# Reading a nanobody interface on DnaJ

A tryptophan sits on a strand of this target, offering a broad aromatic face beside a phenylalanine and near an arginine. The target is the molecular chaperone DnaJ from Betaproteobacteria, possibly just one domain of it, and the binder is a nanobody. Every structure and binding effect described here is predicted by computation rather than measured.

Target sequence: MSQQTAQGYRVACPRCAGTGRVDRHANVRGGVCFACGGSGYRVQKTAPAAPARRFAVSACARRTGELVSPVFWLMAKTERAALTKARAQISKGTGYDPATVTVQPSN

Starting nanobody: QVQLVESGGGLVQPGRSLRLSCAASGYSVSFLEMAWYRQAPGKQRELVASISSYGRPEYADSVKGRFTISRDNGKNTVYLQMNSLKPEDTAVYYCNVGLGYYWGQGTQVTVSS

The two are predicted to dock like this:
Amino acid sequence: MSQQTAQGYRVACPRCAGTGRVDRHANVRGGVCFACGGSGYRVQKTAPAAPARRFAVSACARRTGELVSPVFWLMAKTERAALTKARAQISKGTGYDPATVTVQPSN
Amino acid sequence: QVQLVESGGGLVQPGRSLRLSCAASGYSVSFLEMAWYRQAPGKQRELVASISSYGRPEYADSVKGRFTISRDNGKNTVYLQMNSLKPEDTAVYYCNVGLGYYWGQGTQVTVSS
Repeated sequence: MSQQTAQGYRVACPRCAGTGRVDRHANVRGGVCFACGGSGYRVQKTAPAAPARRFAVSACARRTGELVSPVFWLMAKTERAALTKARAQISKGTGYDPATVTVQPSN
Repeated sequence: QVQLVESGGGLVQPGRSLRLSCAASGYSVSFLEMAWYRQAPGKQRELVASISSYGRPEYADSVKGRFTISRDNGKNTVYLQMNSLKPEDTAVYYCNVGLGYYWGQGTQVTVSS
């Protein structure tokens, strides 16, 4: 999770995952995370990149026209990127019609 | 050519378990992804679970934690262990190999009280 501040963006410290503590350091300075000094965050100048998320891909079978929803899942940062990847994958000689490809977010 | 034969379907009460199997013949599936789809009456066929050639599984959200896909390349077979079955899981389950290239004929799973 990030927050914009006057000094940049606060992001969770990767060493301690935002807690400020590392259990294997419990006998040293009370388990304080040395990477962030116990704060749980670091500051960076640029916004953190958006994480990729899973998309469900749907398409119609060429032989029957039957919709399969979904055919497969893929990871992408945006719906536009997901659609481009899905069409490319479908075009590699699958049994599905690339013109019918749709995508939607999936958990 | 390649033939896929599903088995293990049946009628069960909610909360019970079933194990589906799909045996492939005529071609080795070791380097192909394998998957289970299902289709309930009046609905689109949907992907339930897939497993890569290296054994990495993926699941539909509706079955995560209840279903487990696995493969045995020595037996040229993919499995679906279905636990805690619900009426919503009622469907014909289809085996698929090669992202739509090879399909089985389907096996009926009915979950009814």

Numbering runs sequentially along each chain, without an antibody scheme. The nanobody's framework lies along the target from Glu66 to that tryptophan, Trp73. Its CDR2 loop meets the target's Arg54 and Trp73, while CDR3 reaches Phe72, Gln89, Gly93 and Thr94.

Each variant is compared with the baseline, the best design so far. Substitutions are always in the nanobody, and the residues they touch belong to the target.

## Leucine 99 to tyrosine, tyrosine 101 to threonine

In CDR3, Leu99 packs against Phe72, Gln89 and Thr94. Tyr101 rests on Gly93 and Thr94 and hydrogen-bonds to the Gly93 backbone.

It would seem that this pair leaves predicted affinity lower. No reliable pose emerges, and the starting design stays. Threonine may be too short to replace the ring, or the new tyrosine may fit poorly.

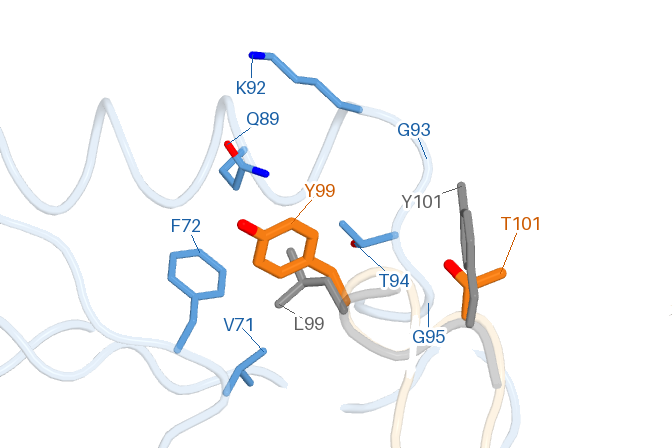
Leucine 99 to tyrosine and tyrosine 101 to threonine near Phe72 and Thr94, with old side chains gray, new ones orange and target residues blue. Dashes in these pictures mark polar contacts in a single prediction; only those that persist from model to model count as bonds in the text.

## Serine 50 to threonine, tyrosine 59 to arginine, leucine 99 to glycine

Ser50 grazes Trp73, the Tyr59 backbone hydrogen-bonds to Arg54, and Leu99 lies against Phe72.

With these substitutions, modelled binding drops sharply and the pose becomes uncertain. Glycine removes a hydrophobic side chain, and arginine adds positive charge near Arg54. Either could hurt.

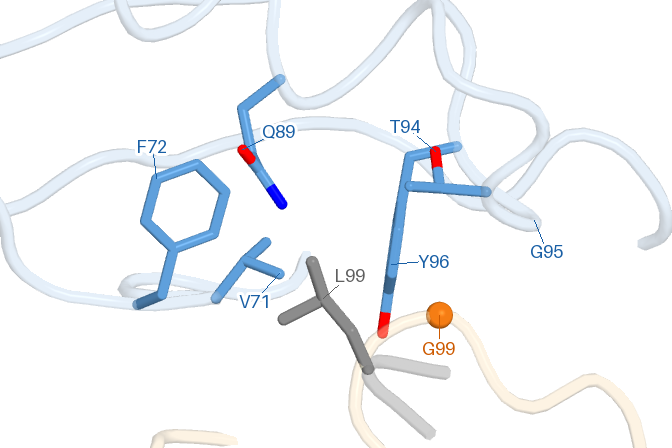
Leucine 99 to glycine, overlaid on the baseline pose, near Phe72, Gln89 and Thr94.

## Serine 50 to threonine, tyrosine 101 to leucine

Ser50 only brushes Trp73, while Tyr101 covers Gly93 and Thr94.

Against the baseline, predicted binding is judged better, and both substitutions carry forward. Thr50 packs against Phe72 and Trp73, plausibly helped by its extra methyl group. Leu101 keeps the tyrosine's packing without its hydrogen bond. The nanobody's Glu33 gains a hydrogen bond to Gln89 and Leu99 reaches Tyr96, although some framework contacts lapse. Neither substitution can claim the gain alone.

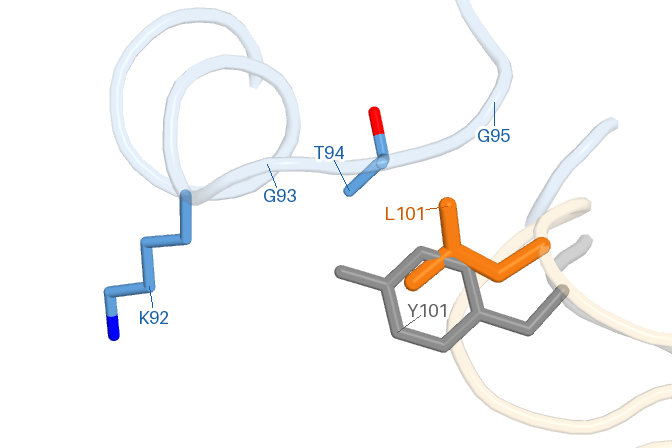
Tyrosine 101 to leucine beside Gly93 and Thr94.

## Arginine 56 to tyrosine, glutamate 58 to phenylalanine, leucine 101 to isoleucine

Arg56 skims Met75. Glu58 forms a salt bridge with Arg54 and packs against Trp73, and Leu101 touches Gly93 and Thr94.

These changes appear to leave predicted affinity much lower, with no dependable pose. Phenylalanine cannot pair with the arginine's charge, which is one likely cost.

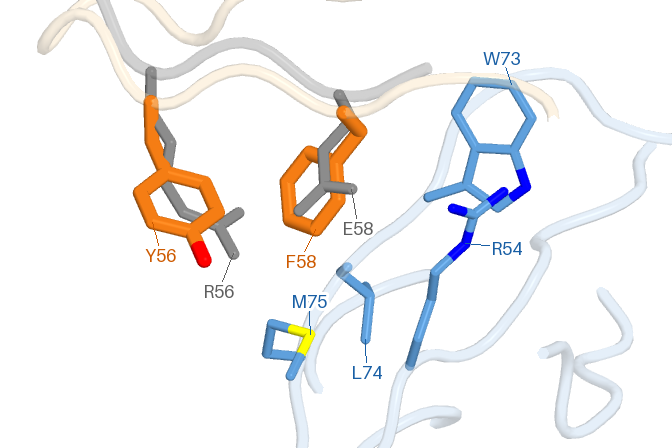
Glutamate 58 to phenylalanine and arginine 56 to tyrosine near Arg54, Trp73 and Met75.

## Tyrosine 59 to histidine, glycine 100 to glutamate, leucine 101 to aspartate

Tyr59 binds Arg54 through its backbone, Gly100 lightly meets Gly95 and Tyr96, and Leu101 lies on Gly93 and Thr94.

Binding falls steeply in the model, and the nanobody cannot be placed with confidence. Adjacent carboxylates may be costly to strip of water against this uncharged loop.

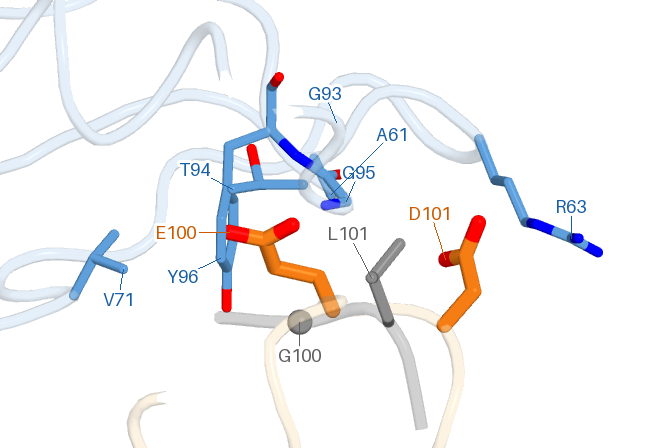
Leucine 101 to aspartate and glycine 100 to glutamate, overlaid on the baseline pose, near Thr94, Gly95 and Tyr96.

## Arginine 56 to tyrosine, leucine 99 to isoleucine

Arg56 has only marginal contact with Met75. Leu99 packs against Phe72, Gln89, Thr94 and Tyr96 and shares a backbone hydrogen bond with Gly95.

Compared with the baseline, computed binding is far worse. Yet Ile99 keeps all the leucine's contacts. Tyr56 finds no lasting partner and the nanobody's Glu33 loses its bond to Gln89, but these small differences do not explain so large a fall.

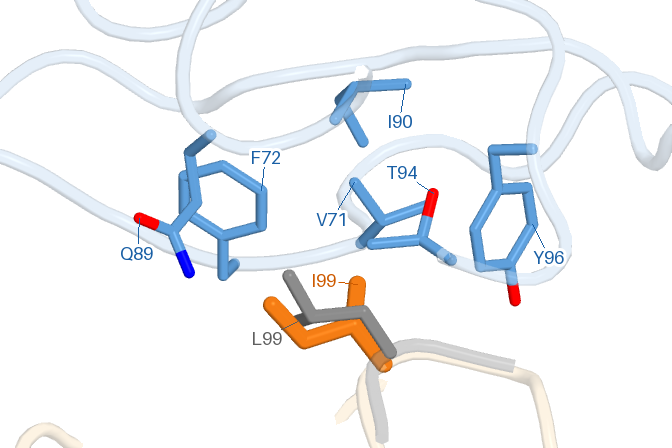
Leucine 99 to isoleucine among Phe72, Gln89, Thr94 and Tyr96.

## Glutamate 58 to proline, tyrosine 59 to phenylalanine, leucine 101 to glutamine

Glu58 and the Tyr59 backbone both hold Arg54, while Leu101 sits against Gly93 and Thr94.

It would seem that this set leaves predicted affinity far lower, without a credible pose. Proline removes the charge and may distort the neighboring backbone that also binds Arg54.

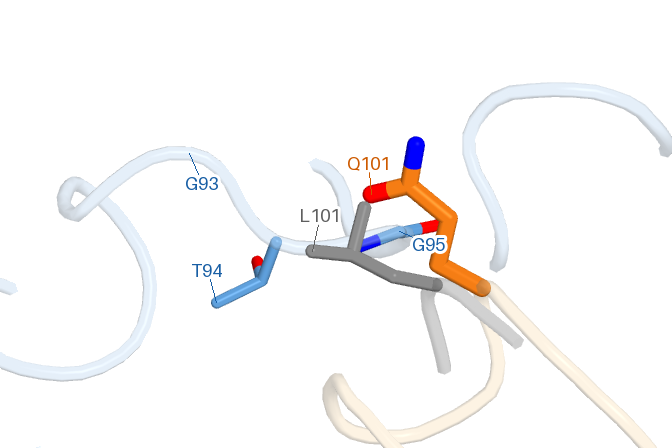
Leucine 101 to glutamine, overlaid on the baseline pose, beside Gly93, Thr94 and Gly95.

## Threonine 50 to methionine, tyrosine 54 to asparagine, leucine 101 to histidine

Thr50 touches Phe72 and Trp73, the nanobody's Tyr54 has no stable partner, and Leu101 contacts Gly93 and Thr94.

Modelled binding rises greatly, and this variant becomes the baseline. Met50 lies against Trp73, while Asn54 makes no lasting contact. His101 packs against Ala61, Gly95 and Tyr96 and hydrogen-bonds to the Thr94 backbone. The nanobody's Arg45 gains a salt bridge with Glu66, though Leu99 releases Gly95 and Tyr96. Histidine's compact polar ring may suit a loop offering both packing and backbone partners, but its contribution is not isolated.

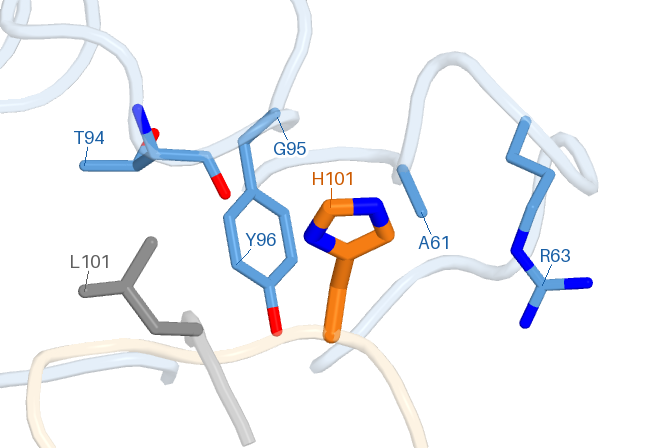
Leucine 101 to histidine near Ala61, Thr94 and Tyr96, with the old binder overlaid on the new pose.

## Leucine 99 to glycine, glycine 100 to asparagine

Leu99 now packs against Phe72 and Thr94, and the Gly100 backbone hydrogen-bonds to Tyr96.

This variant's predicted binding is judged much worse than the baseline's, and no trustworthy pose appears. Moving the glycine probably uncovers Phe72 and may also alter how CDR3 bends.

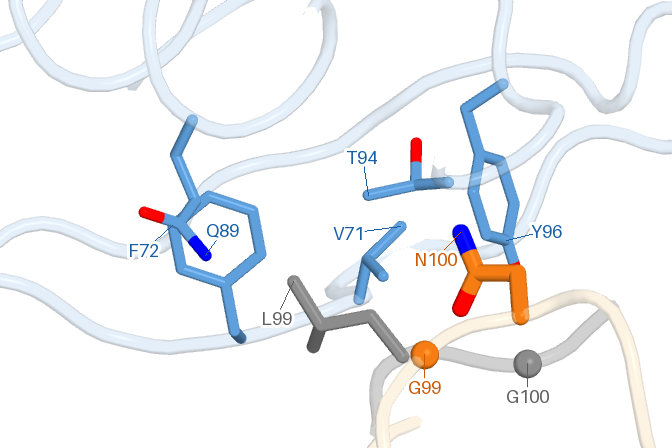
Leucine 99 to glycine and glycine 100 to asparagine, overlaid on the baseline pose, near Phe72 and Tyr96.

## Glutamate 58 to leucine, leucine 99 to tyrosine, tyrosine 102 to methionine

Glu58 engages Arg54 and Trp73, Leu99 meets Phe72 and Thr94, and Tyr102 leans on Arg63.

Together these seem to leave predicted affinity much lower, with the pose unresolved. Leucine cannot form the salt bridge, and tyrosine at 99 again accompanies a loss.

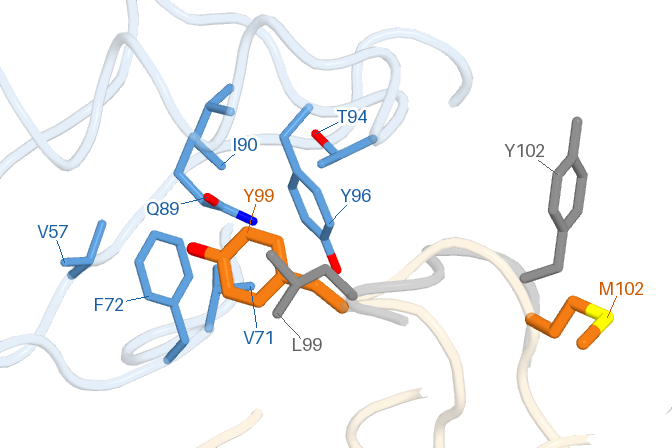
Leucine 99 to tyrosine and tyrosine 102 to methionine, overlaid on the baseline pose, near Phe72 and Thr94.

## Leucine 99 to glutamate, glycine 100 to alanine, tyrosine 102 to tryptophan

Leu99 contacts Phe72 and Thr94, Gly100 bonds to Tyr96 through its backbone, and Tyr102 rests on Arg63.

Binding drops heavily, according to the model, leaving no convincing pose. A carboxylate is probably a poor neighbor for Phe72, though the other changes may contribute.

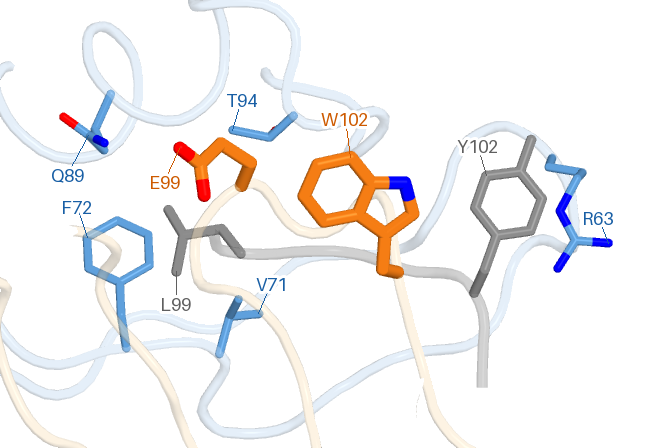
Leucine 99 to glutamate and tyrosine 102 to tryptophan, overlaid on the baseline pose, near Phe72 and Arg63.

## Tyrosine 59 to leucine, leucine 99 to phenylalanine, tyrosine 102 to histidine

The Tyr59 backbone binds Arg54, Leu99 lies against Phe72 and Thr94, and Tyr102 touches Arg63.

Set against the baseline, computed binding is better, so all three carry forward. Leu59 preserves the backbone bond, Phe99 packs against Phe72 alone, and His102 has no persistent contact. His101 now bonds to Glu66 and pairs backbone to backbone with Thr94, while the nanobody's Gly100 and Trp103 lose hydrogen bonds. Aromatic packing without tyrosine's hydroxyl may help at 99, though the credit cannot be divided.

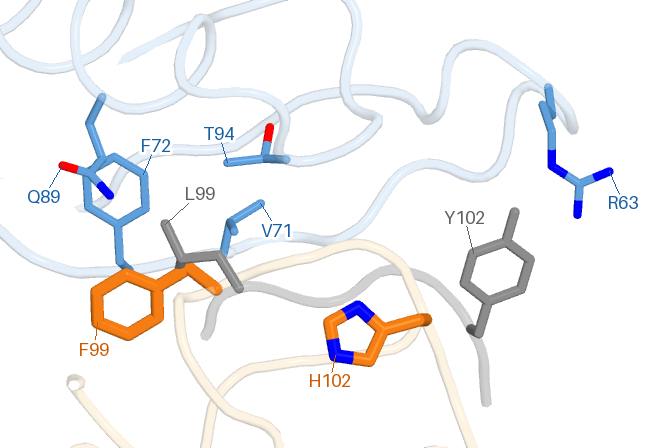
Leucine 99 to phenylalanine and tyrosine 102 to histidine near Phe72 and Arg63.

## Glutamate 58 to proline, glycine 100 to tyrosine

Glu58 still contacts Arg54 and Trp73, while Gly100 just brushes Thr94 and Tyr96.

It would seem that the pair leaves predicted affinity far lower, with no settled pose. The salt bridge becomes impossible, and a bulky ring may crowd CDR3.

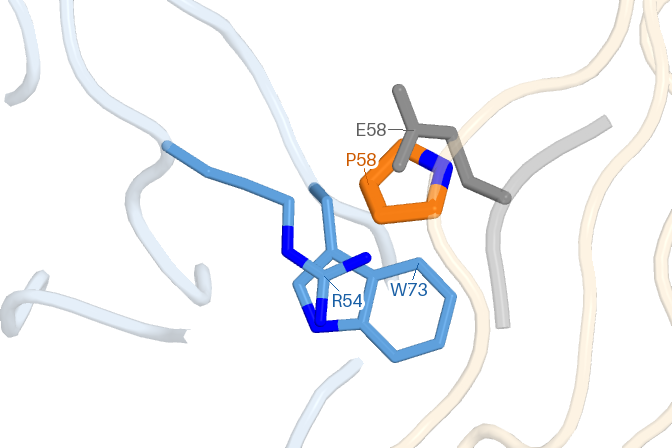
Glutamate 58 to proline, overlaid on the baseline pose, beside Arg54 and Trp73.

## Glutamate 58 to aspartate, phenylalanine 99 to histidine

Glu58 pairs with Arg54 while lying on Trp73, and Phe99 packs against Phe72.

Modelled binding drops sharply. The shorter Asp58 keeps the salt bridge but loses Trp73. His99 retains Phe72 and hydrogen-bonds to Gln89, yet the pose shifts and His101 loses Ala61 and Glu66. Charge alone may be insufficient at 58, or a polar ring at 99 may draw the loop out of place.

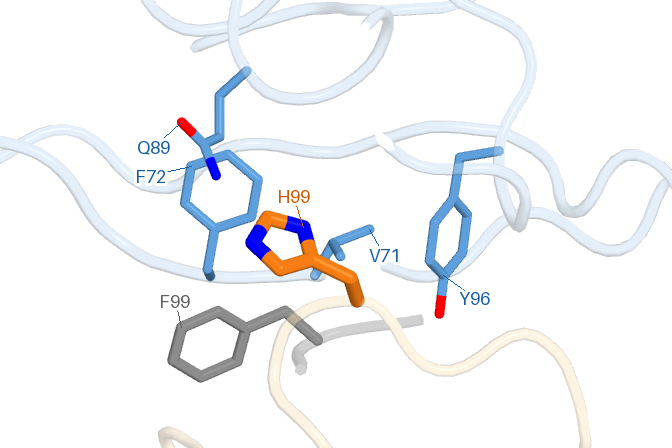
Phenylalanine 99 to histidine near Phe72 and Gln89, with the old binder overlaid on the new pose.

## Glycine 98 to tyrosine, phenylalanine 99 to aspartate, histidine 101 to tyrosine

Gly98 grazes Gln89 and Thr94, and Phe99 meets Phe72. His101 packs against Ala61 and Tyr96 and bonds to Glu66 and the Thr94 backbone.

Predicted binding is judged far worse than the baseline's, and the placement is unreliable. Charge beside Phe72 and added bulk on either side are both plausible causes.

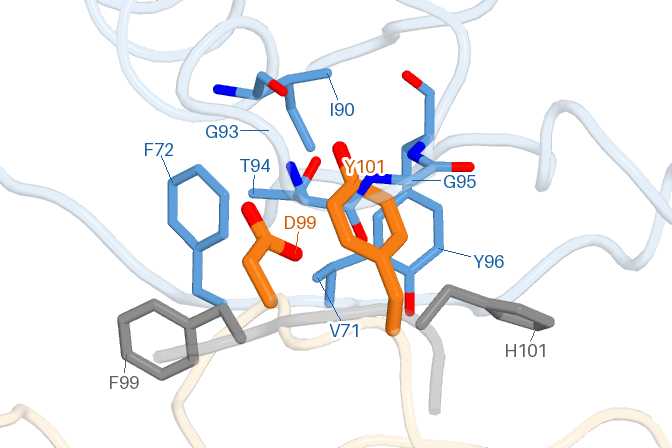
Histidine 101 to tyrosine and phenylalanine 99 to aspartate, overlaid on the baseline pose, near Phe72, Thr94 and Tyr96.

## Glutamate 58 to tyrosine, glycine 98 to histidine, glycine 100 to asparagine

Glu58 holds Arg54 and Trp73. Gly98 lightly touches Gln89 and Thr94, and Gly100 skims Thr94 and Tyr96.

These substitutions appear to leave predicted affinity much lower. Tyr58 keeps Trp73 but gives up the salt bridge. His98 reaches Phe72 and the Asn100 backbone bonds to Tyr96, while His101 loses its bonds to Glu66 and Thr94. The new contacts apparently fail to repay those losses.

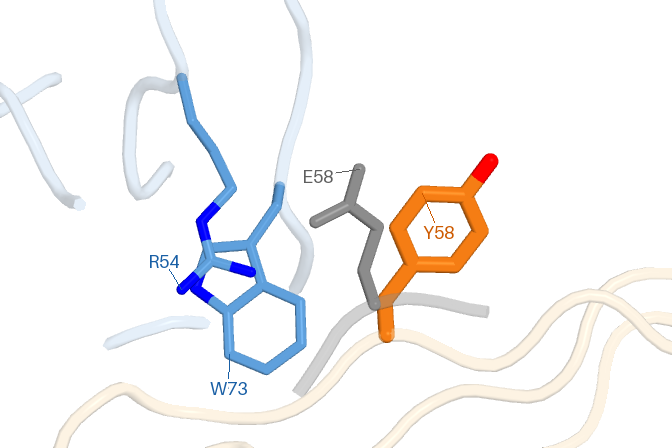
Glutamate 58 to tyrosine beside Arg54 and Trp73.

## What this target wants

The best design carries Met50, Asn54, Leu59, Phe99, His101 and His102. It is predicted to bind far better than the starting nanobody, with a confidently modelled interface.

Final nanobody: QVQLVESGGGLVQPGRSLRLSCAASGYSVSFLEMAWYRQAPGKQRELVAMISSNGRPELADSVKGRFTISRDNGKNTVYLQMNSLKPEDTAVYYCNVGFGHHWGQGTQVTVSS

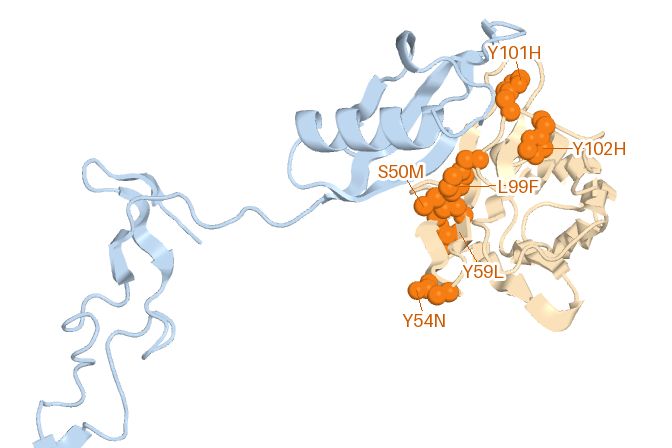
The final complex, with the target pale blue, the binder pale orange and side chains that differ from the start as orange spheres.

The predicted interface rests on the nanobody's framework, which no variant alters. Tyr37, Arg45 and Leu47 supply packing and hydrogen bonds along the target's Val68 to Trp73, while Arg45 pairs with the target's Glu66 and Asp61 with its Arg54.

In the nanobody's CDR2, the predictions favor methionine at 50 against the target's aromatic pair, and glutamate at 58, which combines charge for Arg54 with reach to Trp73. Every variant replacing that glutamate fares much worse. Position 59 binds through its backbone and accommodates leucine.

In CDR3, they favor phenylalanine or leucine at 99 against the target's Phe72, and histidine at 101 between its Glu66 and the loop around Thr94. They argue against acidic residues at 99 to 101, glycine or polar rings at 99, tyrosine at 56, and replacing the glycines at 98 and 100. Because every variant combines substitutions, each preference remains an inference.